Side-chain replacements in a minibinder against putative xanthine dehydrogenase subunit A

The target is a bacterial protein annotated as putative xanthine dehydrogenase subunit A, and the sequence used here may be one domain of it. The site combines a helix at the start of the chain with nearby strand residues, including those at the chain's end.

Target sequence: MQAEIYREIARALERGEPLALATVARTRGSTPRKTGAKMVVRADGSFFGTIGGGCGEAEVWQAAMDVLQDGKPRIVTVDLTEPTSGEDKICGGVMDVFVERIG

The starting minibinder, 94 residues long: GARELQRQIERLAAEVRRWVAGQGFSRDTEEIIDVLLFVFENVNLAKTLIMKRLAMADIRRRLREAGKDEAFRELERFIERLTGLARAKHRALQ

The predicted pose of the binder on its target:
Amino acid sequence: MQAEIYREIARALERGEPLALATVARTRGSTPRKTGAKMVVRADGSFFGTIGGGCGEAEVWQAAMDVLQDGKPRIVTVDLTEPTSGEDKICGGVMDVFVERIG
Amino acid sequence: GARELQRQIERLAAEVRRWVAGQGFSRDTEEIIDVLLFVFENVNLAKTLIMKRLAMADIRRRLREAGKDEAFRELERFIERLTGLARAKHRALQ
């Protein structure tokens, strides 16, 4: 539920804890999630939410850790149209994911 | 001073919650608004402005999709009133 993402952000802001927030900004084709989907990544590498139901989340997670490190926002283009191992048959399409530091 | 401004923030947030209850918004939209109001009530100005930006962008999209653009404009007016009170409270605490 999207409201849980906002509750997590509010808790982190109240505690003074930095987060990286990933938001799906644009999609093309049959992506697992729609524009507006969010994932938060904490400094310890734990995360909450999803932007792709597992698909492409490792790339986004790495960008989020980089964002936490240097504070610079990033756009990650995740191309799910060509399965790397053939395991994620429900994943497809291309999404642009905006990643920014919160806090 | 800051205690009176805090009470004003709380009263306005309660007014917004009552107004929201009458609008027929989705449960998710109502919960996002509630989190934003909580942040106005409990969190400093700089962090509140971060949450305001994030939440209002999402609420705008959701209300546009629901055909409720006018309701979003009313909410935006409420949120700007809260923002003004939060800025005044911040100044009073300096």

Every structure and effect described here comes from computer prediction, without experimental confirmation.

The binder meets the site with its second and third helices. Its I32, V35, M51, L54, A55 and D58 surround target Y6, while salt bridges join binder E31 to target R7 and binder R53 to target E100. Each step makes one or two replacements in the template, meaning the best design so far, and is judged against it.

Step 1. E31→W + R53→N gives a large predicted loss. Both replacements remove a charge that serves a salt bridge, to target R7 and E100 respectively. The variant cannot be placed on the target with confidence, so its contacts are unknown. Losing the bridges is a plausible cause, though the bulk of tryptophan may also matter. The starting design remains the template.

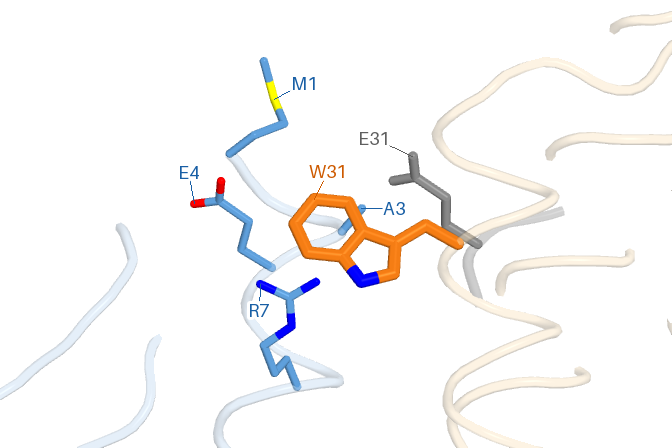
Binder E31→W near target A3, E4 and R7, with the old side chain gray, the new one orange and target residues blue. Throughout, dashed lines are the polar contacts of just the one model drawn; some don't hold up in repeat predictions, and the text doesn't count them.

Step 2. With V35→A, predicted binding is much stronger. Valine lies against target Y6 and R7, while alanine touches only Y6. Binder D28, F38 and V43 now reach target A3, A10 and L13 respectively, although binder K47 and M51 give up some contacts with that helix. The smaller side chain probably lets the helices settle together over a longer stretch. This variant becomes the template.

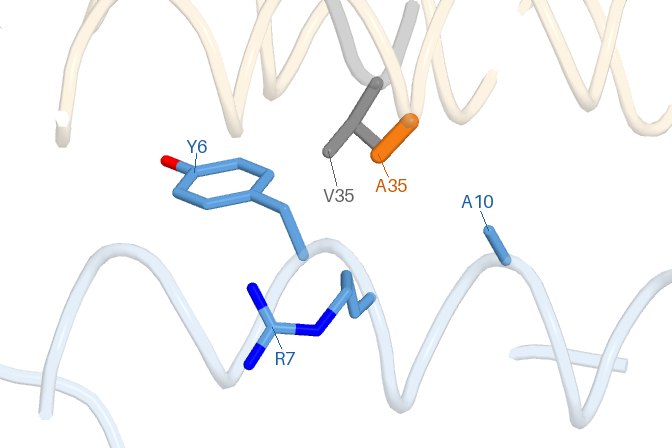
Binder V35→A beside target Y6, R7 and A10.

Step 3. The L54→F variant is predicted to bind far more weakly and is set aside. Leucine rests on target L21, and the ring reaches target Y6 and K38 as well, but binder M51 loses touch with target I9. The ring may crowd its neighbors, so extra contacts need not mean a better fit.

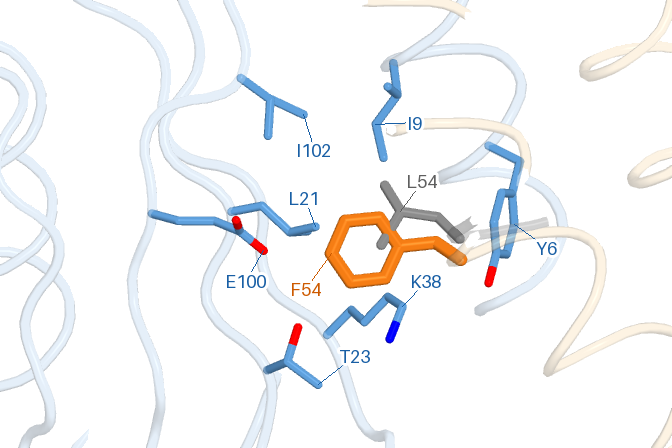
Binder L54→F among target Y6, I9, L21 and K38.

Step 4. I50→Q is computed to be favorable and enters the template. Isoleucine only grazes target I102. Glutamine sits against it and forms hydrogen bonds to the backbone of target R101 and G103. An amide on a flexible side chain appears well suited to the polar backbone groups available at the end of the target chain.

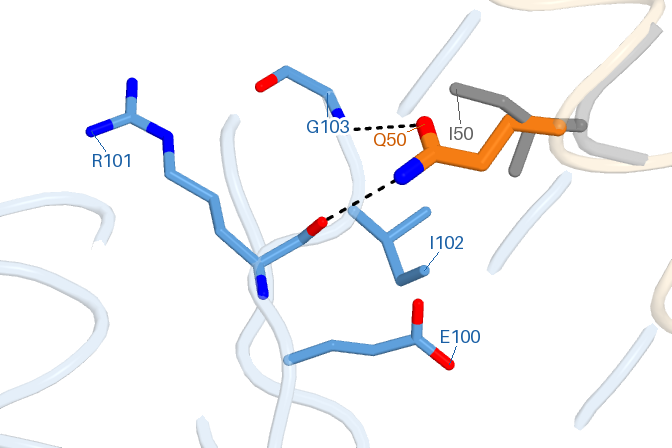
Binder I50→Q beside target R101, I102 and G103.

Step 5. A35→W makes predicted binding much weaker. In the template, alanine lies close to target Y6 and R7, and with tryptophan no reliable arrangement of the complex emerges. Since alanine also outperforms valine, the likely explanation is a lack of room between the helices. Alanine stays.

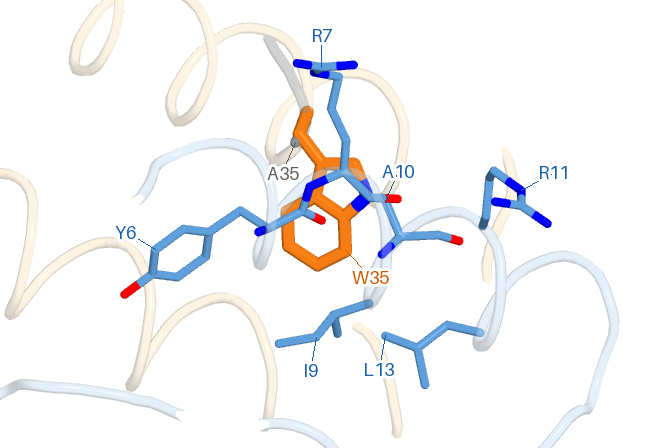
Binder A35→W, overlaid on the template's pose, near target Y6, R7 and A10.

Step 6. E30→A leaves predicted binding about the same. Although the position is on the binder's second helix, neither side chain keeps a contact with the target, which fits the neutral result. The template retains E30.

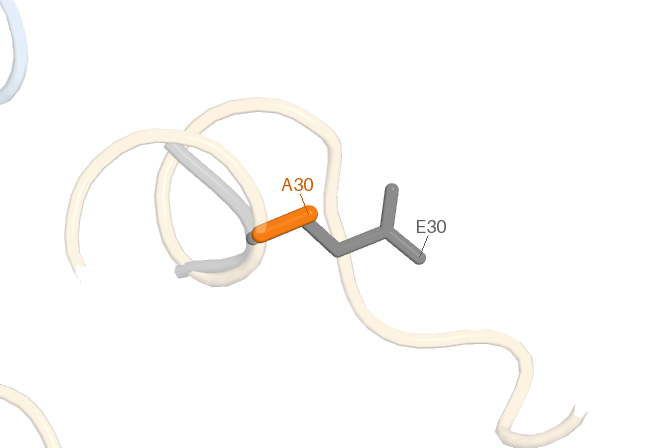
Binder E30→A, with no target residue near enough to be drawn.

Step 7. R53→T + L54→I brings a predicted loss, and neither is kept. Threonine is short and uncharged, and the salt bridge to target E100 disappears. Isoleucine keeps the contact with target L21 and adds Y6 and I102. The missing bridge may outweigh that packing, but the branched isoleucine could carry a cost of its own.

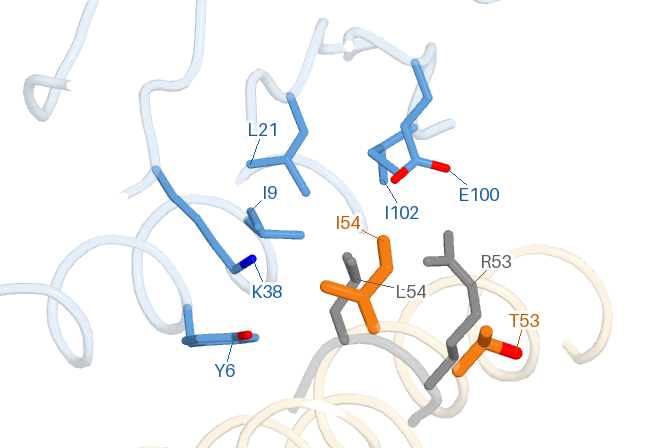
Binder R53→T + L54→I with target Y6, L21, E100 and I102.

Step 8. Q50→Y + D58→N is computed to be strongly unfavorable. Tyrosine trades glutamine's bonds to the target backbone for a hydrogen bond to target E100, which loses its salt bridge with binder R53. Binder M51 also leaves target I9. Asparagine preserves aspartate's hydrogen bond to target Y6, so suspicion falls on the tyrosine, though the lost charge at binder position 58 may contribute. The template is unchanged.

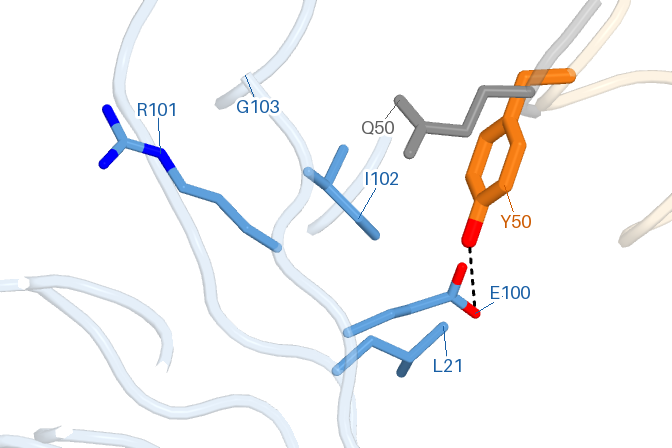
Binder Q50→Y near target E100, R101, I102 and G103.

Step 9. K47→W produces no clear change in predicted binding. Both side chains lie against target L13 and G103. Tryptophan also reaches target G16, while binder A35 slips away from target R7. This position seems to accept bulk without profiting from it, and lysine stays.

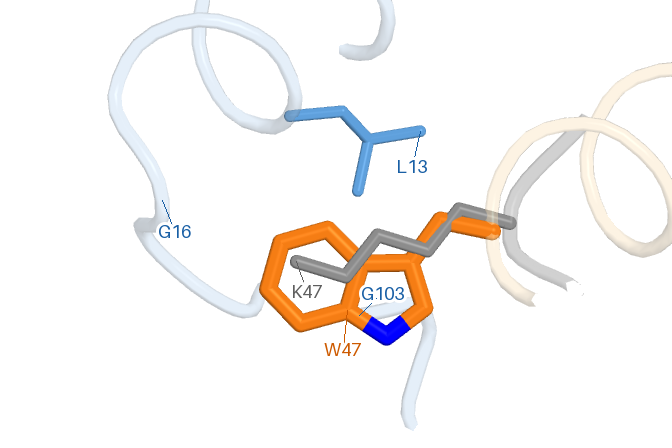
Binder K47→W with target L13, G16 and G103.

Step 10. Predicted binding is weaker with Q50→L. Leucine still touches target I102, but its side chain cannot form hydrogen bonds to the backbone of target R101 and G103, and binder K47 loses its contact with G103. Because leucine is close to glutamine in size, this single replacement suggests that the amide is what matters. Glutamine is retained.

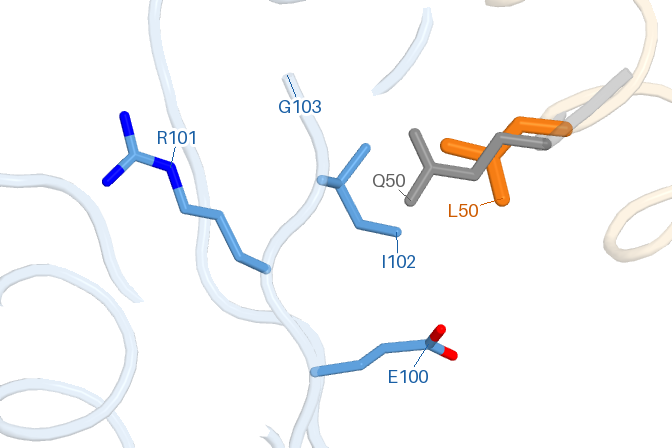
Binder Q50→L next to target R101, I102 and G103.

Step 11. I32→L + Q50→F leads to a large predicted loss and is dropped. Leucine keeps isoleucine's contact with target Y6 but loses A3. Phenylalanine rests on target I102 without glutamine's hydrogen bonds. As in step 8, binder R53 parts from target E100 and binder M51 from target I9. This hints that a ring at binder position 50 disturbs its neighbors, though neither step tests one alone.

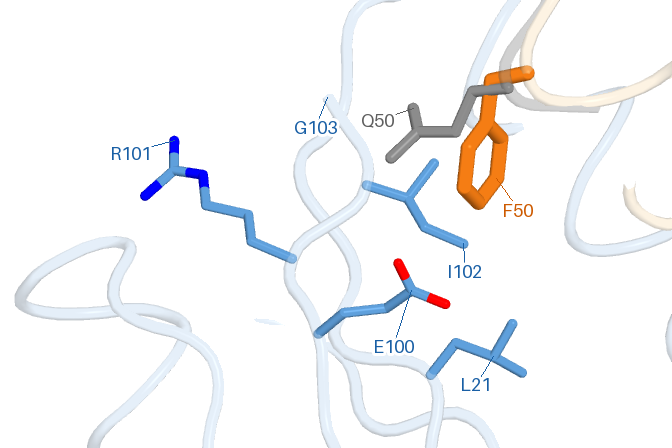
Binder Q50→F near target L21, E100 and I102.

Step 12. The I32→V variant is predicted to bind about as tightly as the template. Valine, similarly branched but one carbon smaller, still touches target A3 and Y6. Binder D58 loses its hydrogen bond to target Y6 at no evident cost, so that bond may be dispensable. Isoleucine stays.

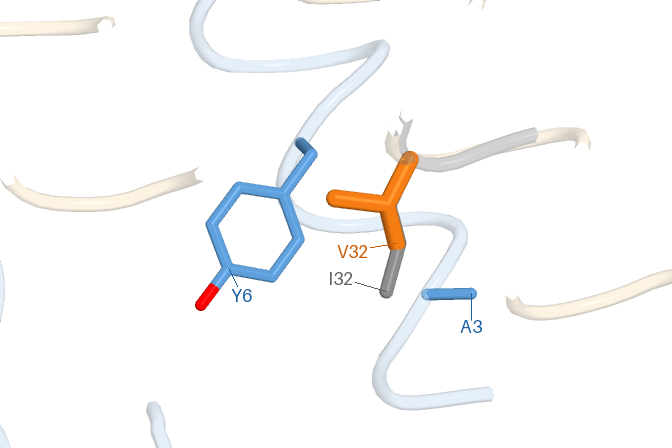
Binder I32→V beside target A3 and Y6.

Step 13. R62→H is computed to be roughly neutral and is not adopted. Arginine brushes target Q2 and A3, whereas histidine forms a hydrogen bond to Q2. Among other shifts, binder D28 gains a bond to the backbone of target A3, and binder A35 loses target R7. The contacts do not explain why the new bonds bring no benefit.

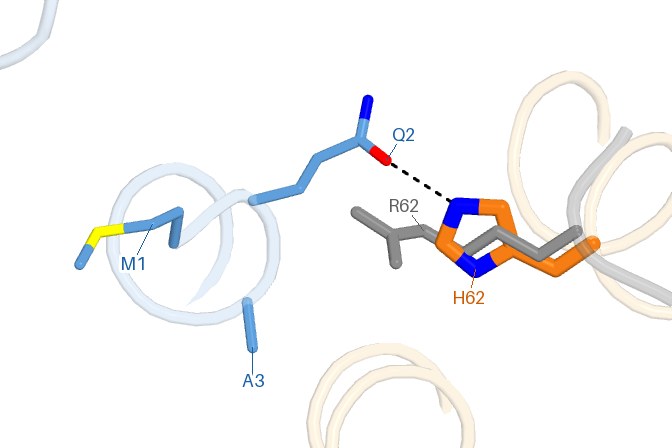
Binder R62→H near target M1, Q2 and A3.

Step 14. After R61→V, predicted binding is essentially unchanged. Neither residue engages the target consistently, and removing this positive charge alone seems to matter little. The template stays as it is.

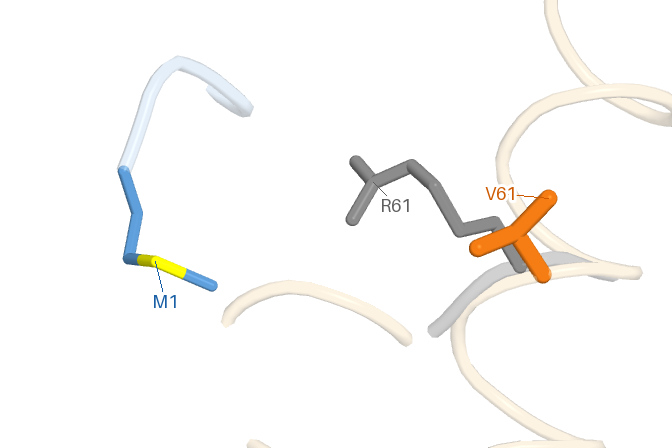
Binder R61→V with target M1.

Step 15. R61→Q + R62→Q yields a predicted gain, and both join the template. Binder position 61 still has no lasting contact, and Q62 only skims target Q2. The main change is at binder D28, which now lies against target M1 and Q2 and bonds to the backbone of Q2, while binder A35 loses target R7. Shorter, neutral side chains may let the start of the target chain come closer, but neither replacement can be credited alone.

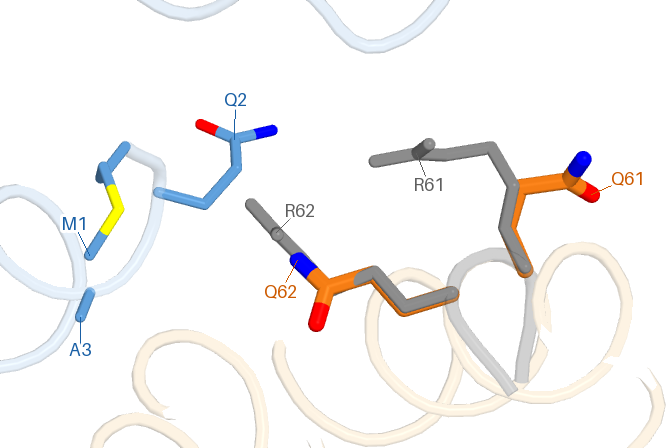
Binder R61→Q + R62→Q near target M1, Q2 and A3.

Step 16. Q8→E + A88→R makes no appreciable difference to predicted binding. These positions lie on the binder's first and fourth helices and have no stable contact with the target before or after, so the new charges presumably find no partner there. Neither is carried forward.

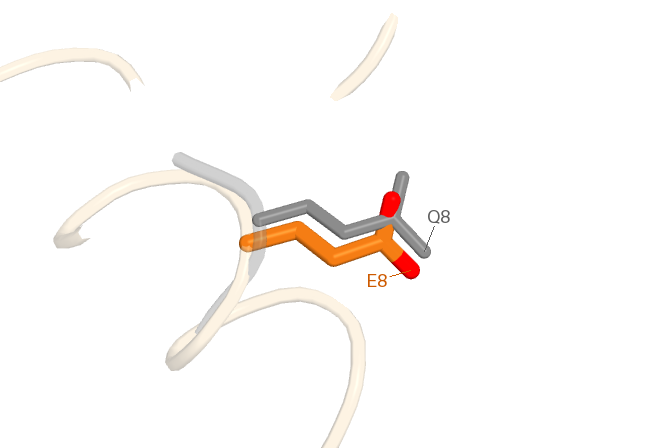
Binder Q8→E, with no target residue within drawing range.

Step 17. With V39→W + V43→M, the binder is predicted to bind far more weakly. Both valines, one on the second helix and one in the following loop, touch target L13. Their replacements lose it, keeping only target A10 and E14 respectively, and binder K47 and Q50 lose their links to target G103. The added bulk probably pushes this end of the interface apart, though each residue's share is unknown. Both valines stay.

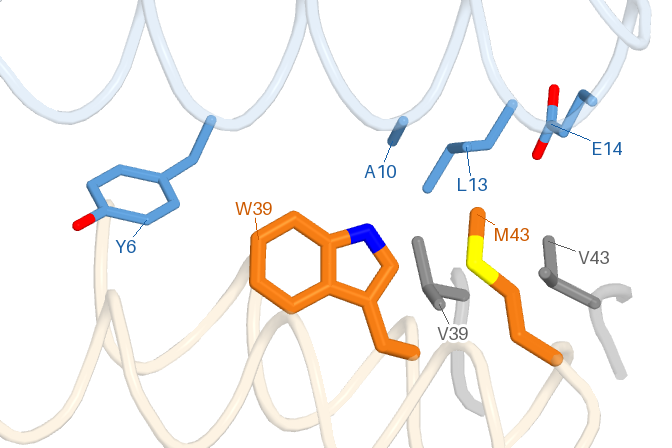
Binder V39→W + V43→M along target A10, L13 and E14.

Step 18. R53→F + A55→R is computed to be highly unfavorable and is discarded. The modelled complex is too uncertain for new contacts to be read. Phenylalanine cannot replace the salt bridge to target E100, and arginine puts a long, charged side chain where alanine fits against target Y6. Either could account for the result.

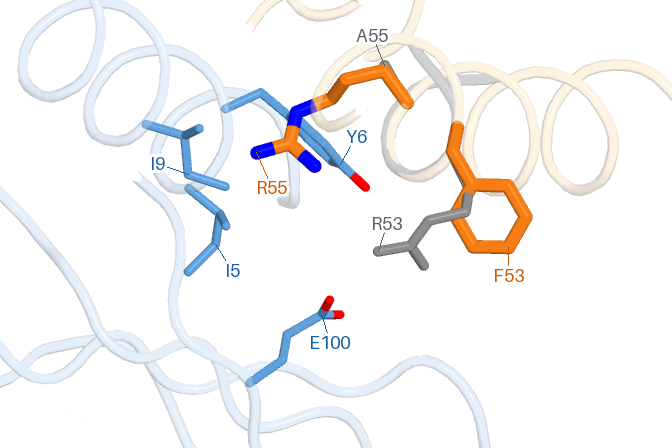
Binder R53→F + A55→R, overlaid on the template's pose, with target I5, Y6, I9 and E100.

Step 19. F38→Y + Q50→I results in weaker predicted binding. Tyrosine gains a hydrogen bond to target E14 but gives up phenylalanine's contact with target A10. Isoleucine touches target I102 without bonding to the neighboring backbone. Steps 4 and 10 make the loss of glutamine a likely cause, while the tyrosine's own effect remains unresolved. The template holds.

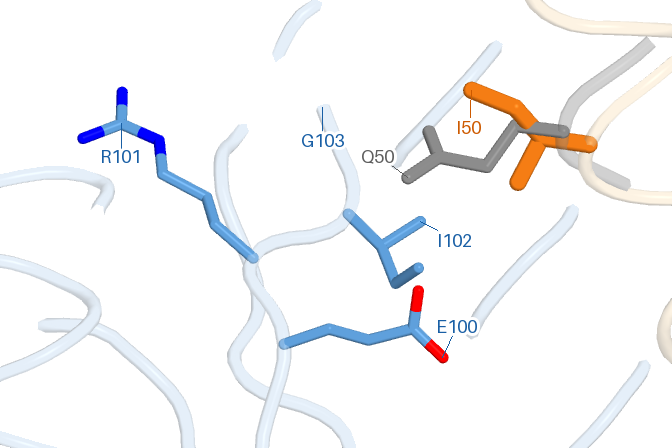
Binder Q50→I beside target R101, I102 and G103.

The best design in the series is the template from step 15, which carries V35→A + I50→Q + R61→Q + R62→Q. It is predicted to bind much more tightly than the starting design, and its interface is modelled with confidence.

Its sequence: GARELQRQIERLAAEVRRWVAGQGFSRDTEEIIDALLFVFENVNLAKTLQMKRLAMADIRQQLREAGKDEAFRELERFIERLTGLARAKHRALQ

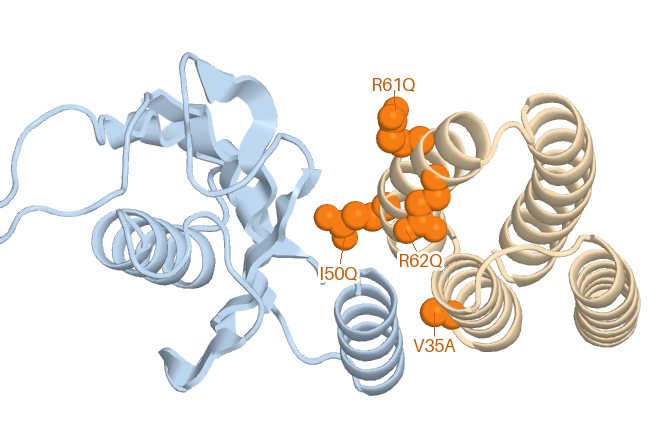
The final complex, with the target pale blue, the binder pale orange and the side chains that differ from the start as orange spheres.

Against this target, the predictions favor a close fit along the first helix. Binder position 35 does best with a very small side chain, alanine, facing target Y6. Binder I32, M51, L54, A55 and D58 complete the pocket for that ring, with valine an acceptable alternative at 32. Further along, the nonpolar F38, V39 and V43 of the binder cover target A10, L13 and E14.

At the two ends of the target chain, the predictions favor polar side chains. Binder position 50 prefers glutamine, which bonds to the backbone of target R101 and G103. Binder D28 bonds to the backbone of target Q2 and A3, and a pair of glutamines at binder positions 61 and 62 does better than a pair of arginines. The salt bridges from binder E31 to target R7 and binder R53 to target E100 look worth keeping, although those residues are replaced only in pairs of changes.

The predictions argue against extra bulk at binder positions 35 and 54, against nonpolar residues at 50 and, on the less certain evidence of paired replacements, against rings at 50 and larger residues at 39, 43 and 55. The replacements tried at binder positions 8, 30, 47 and 88 leave predicted binding about where it is.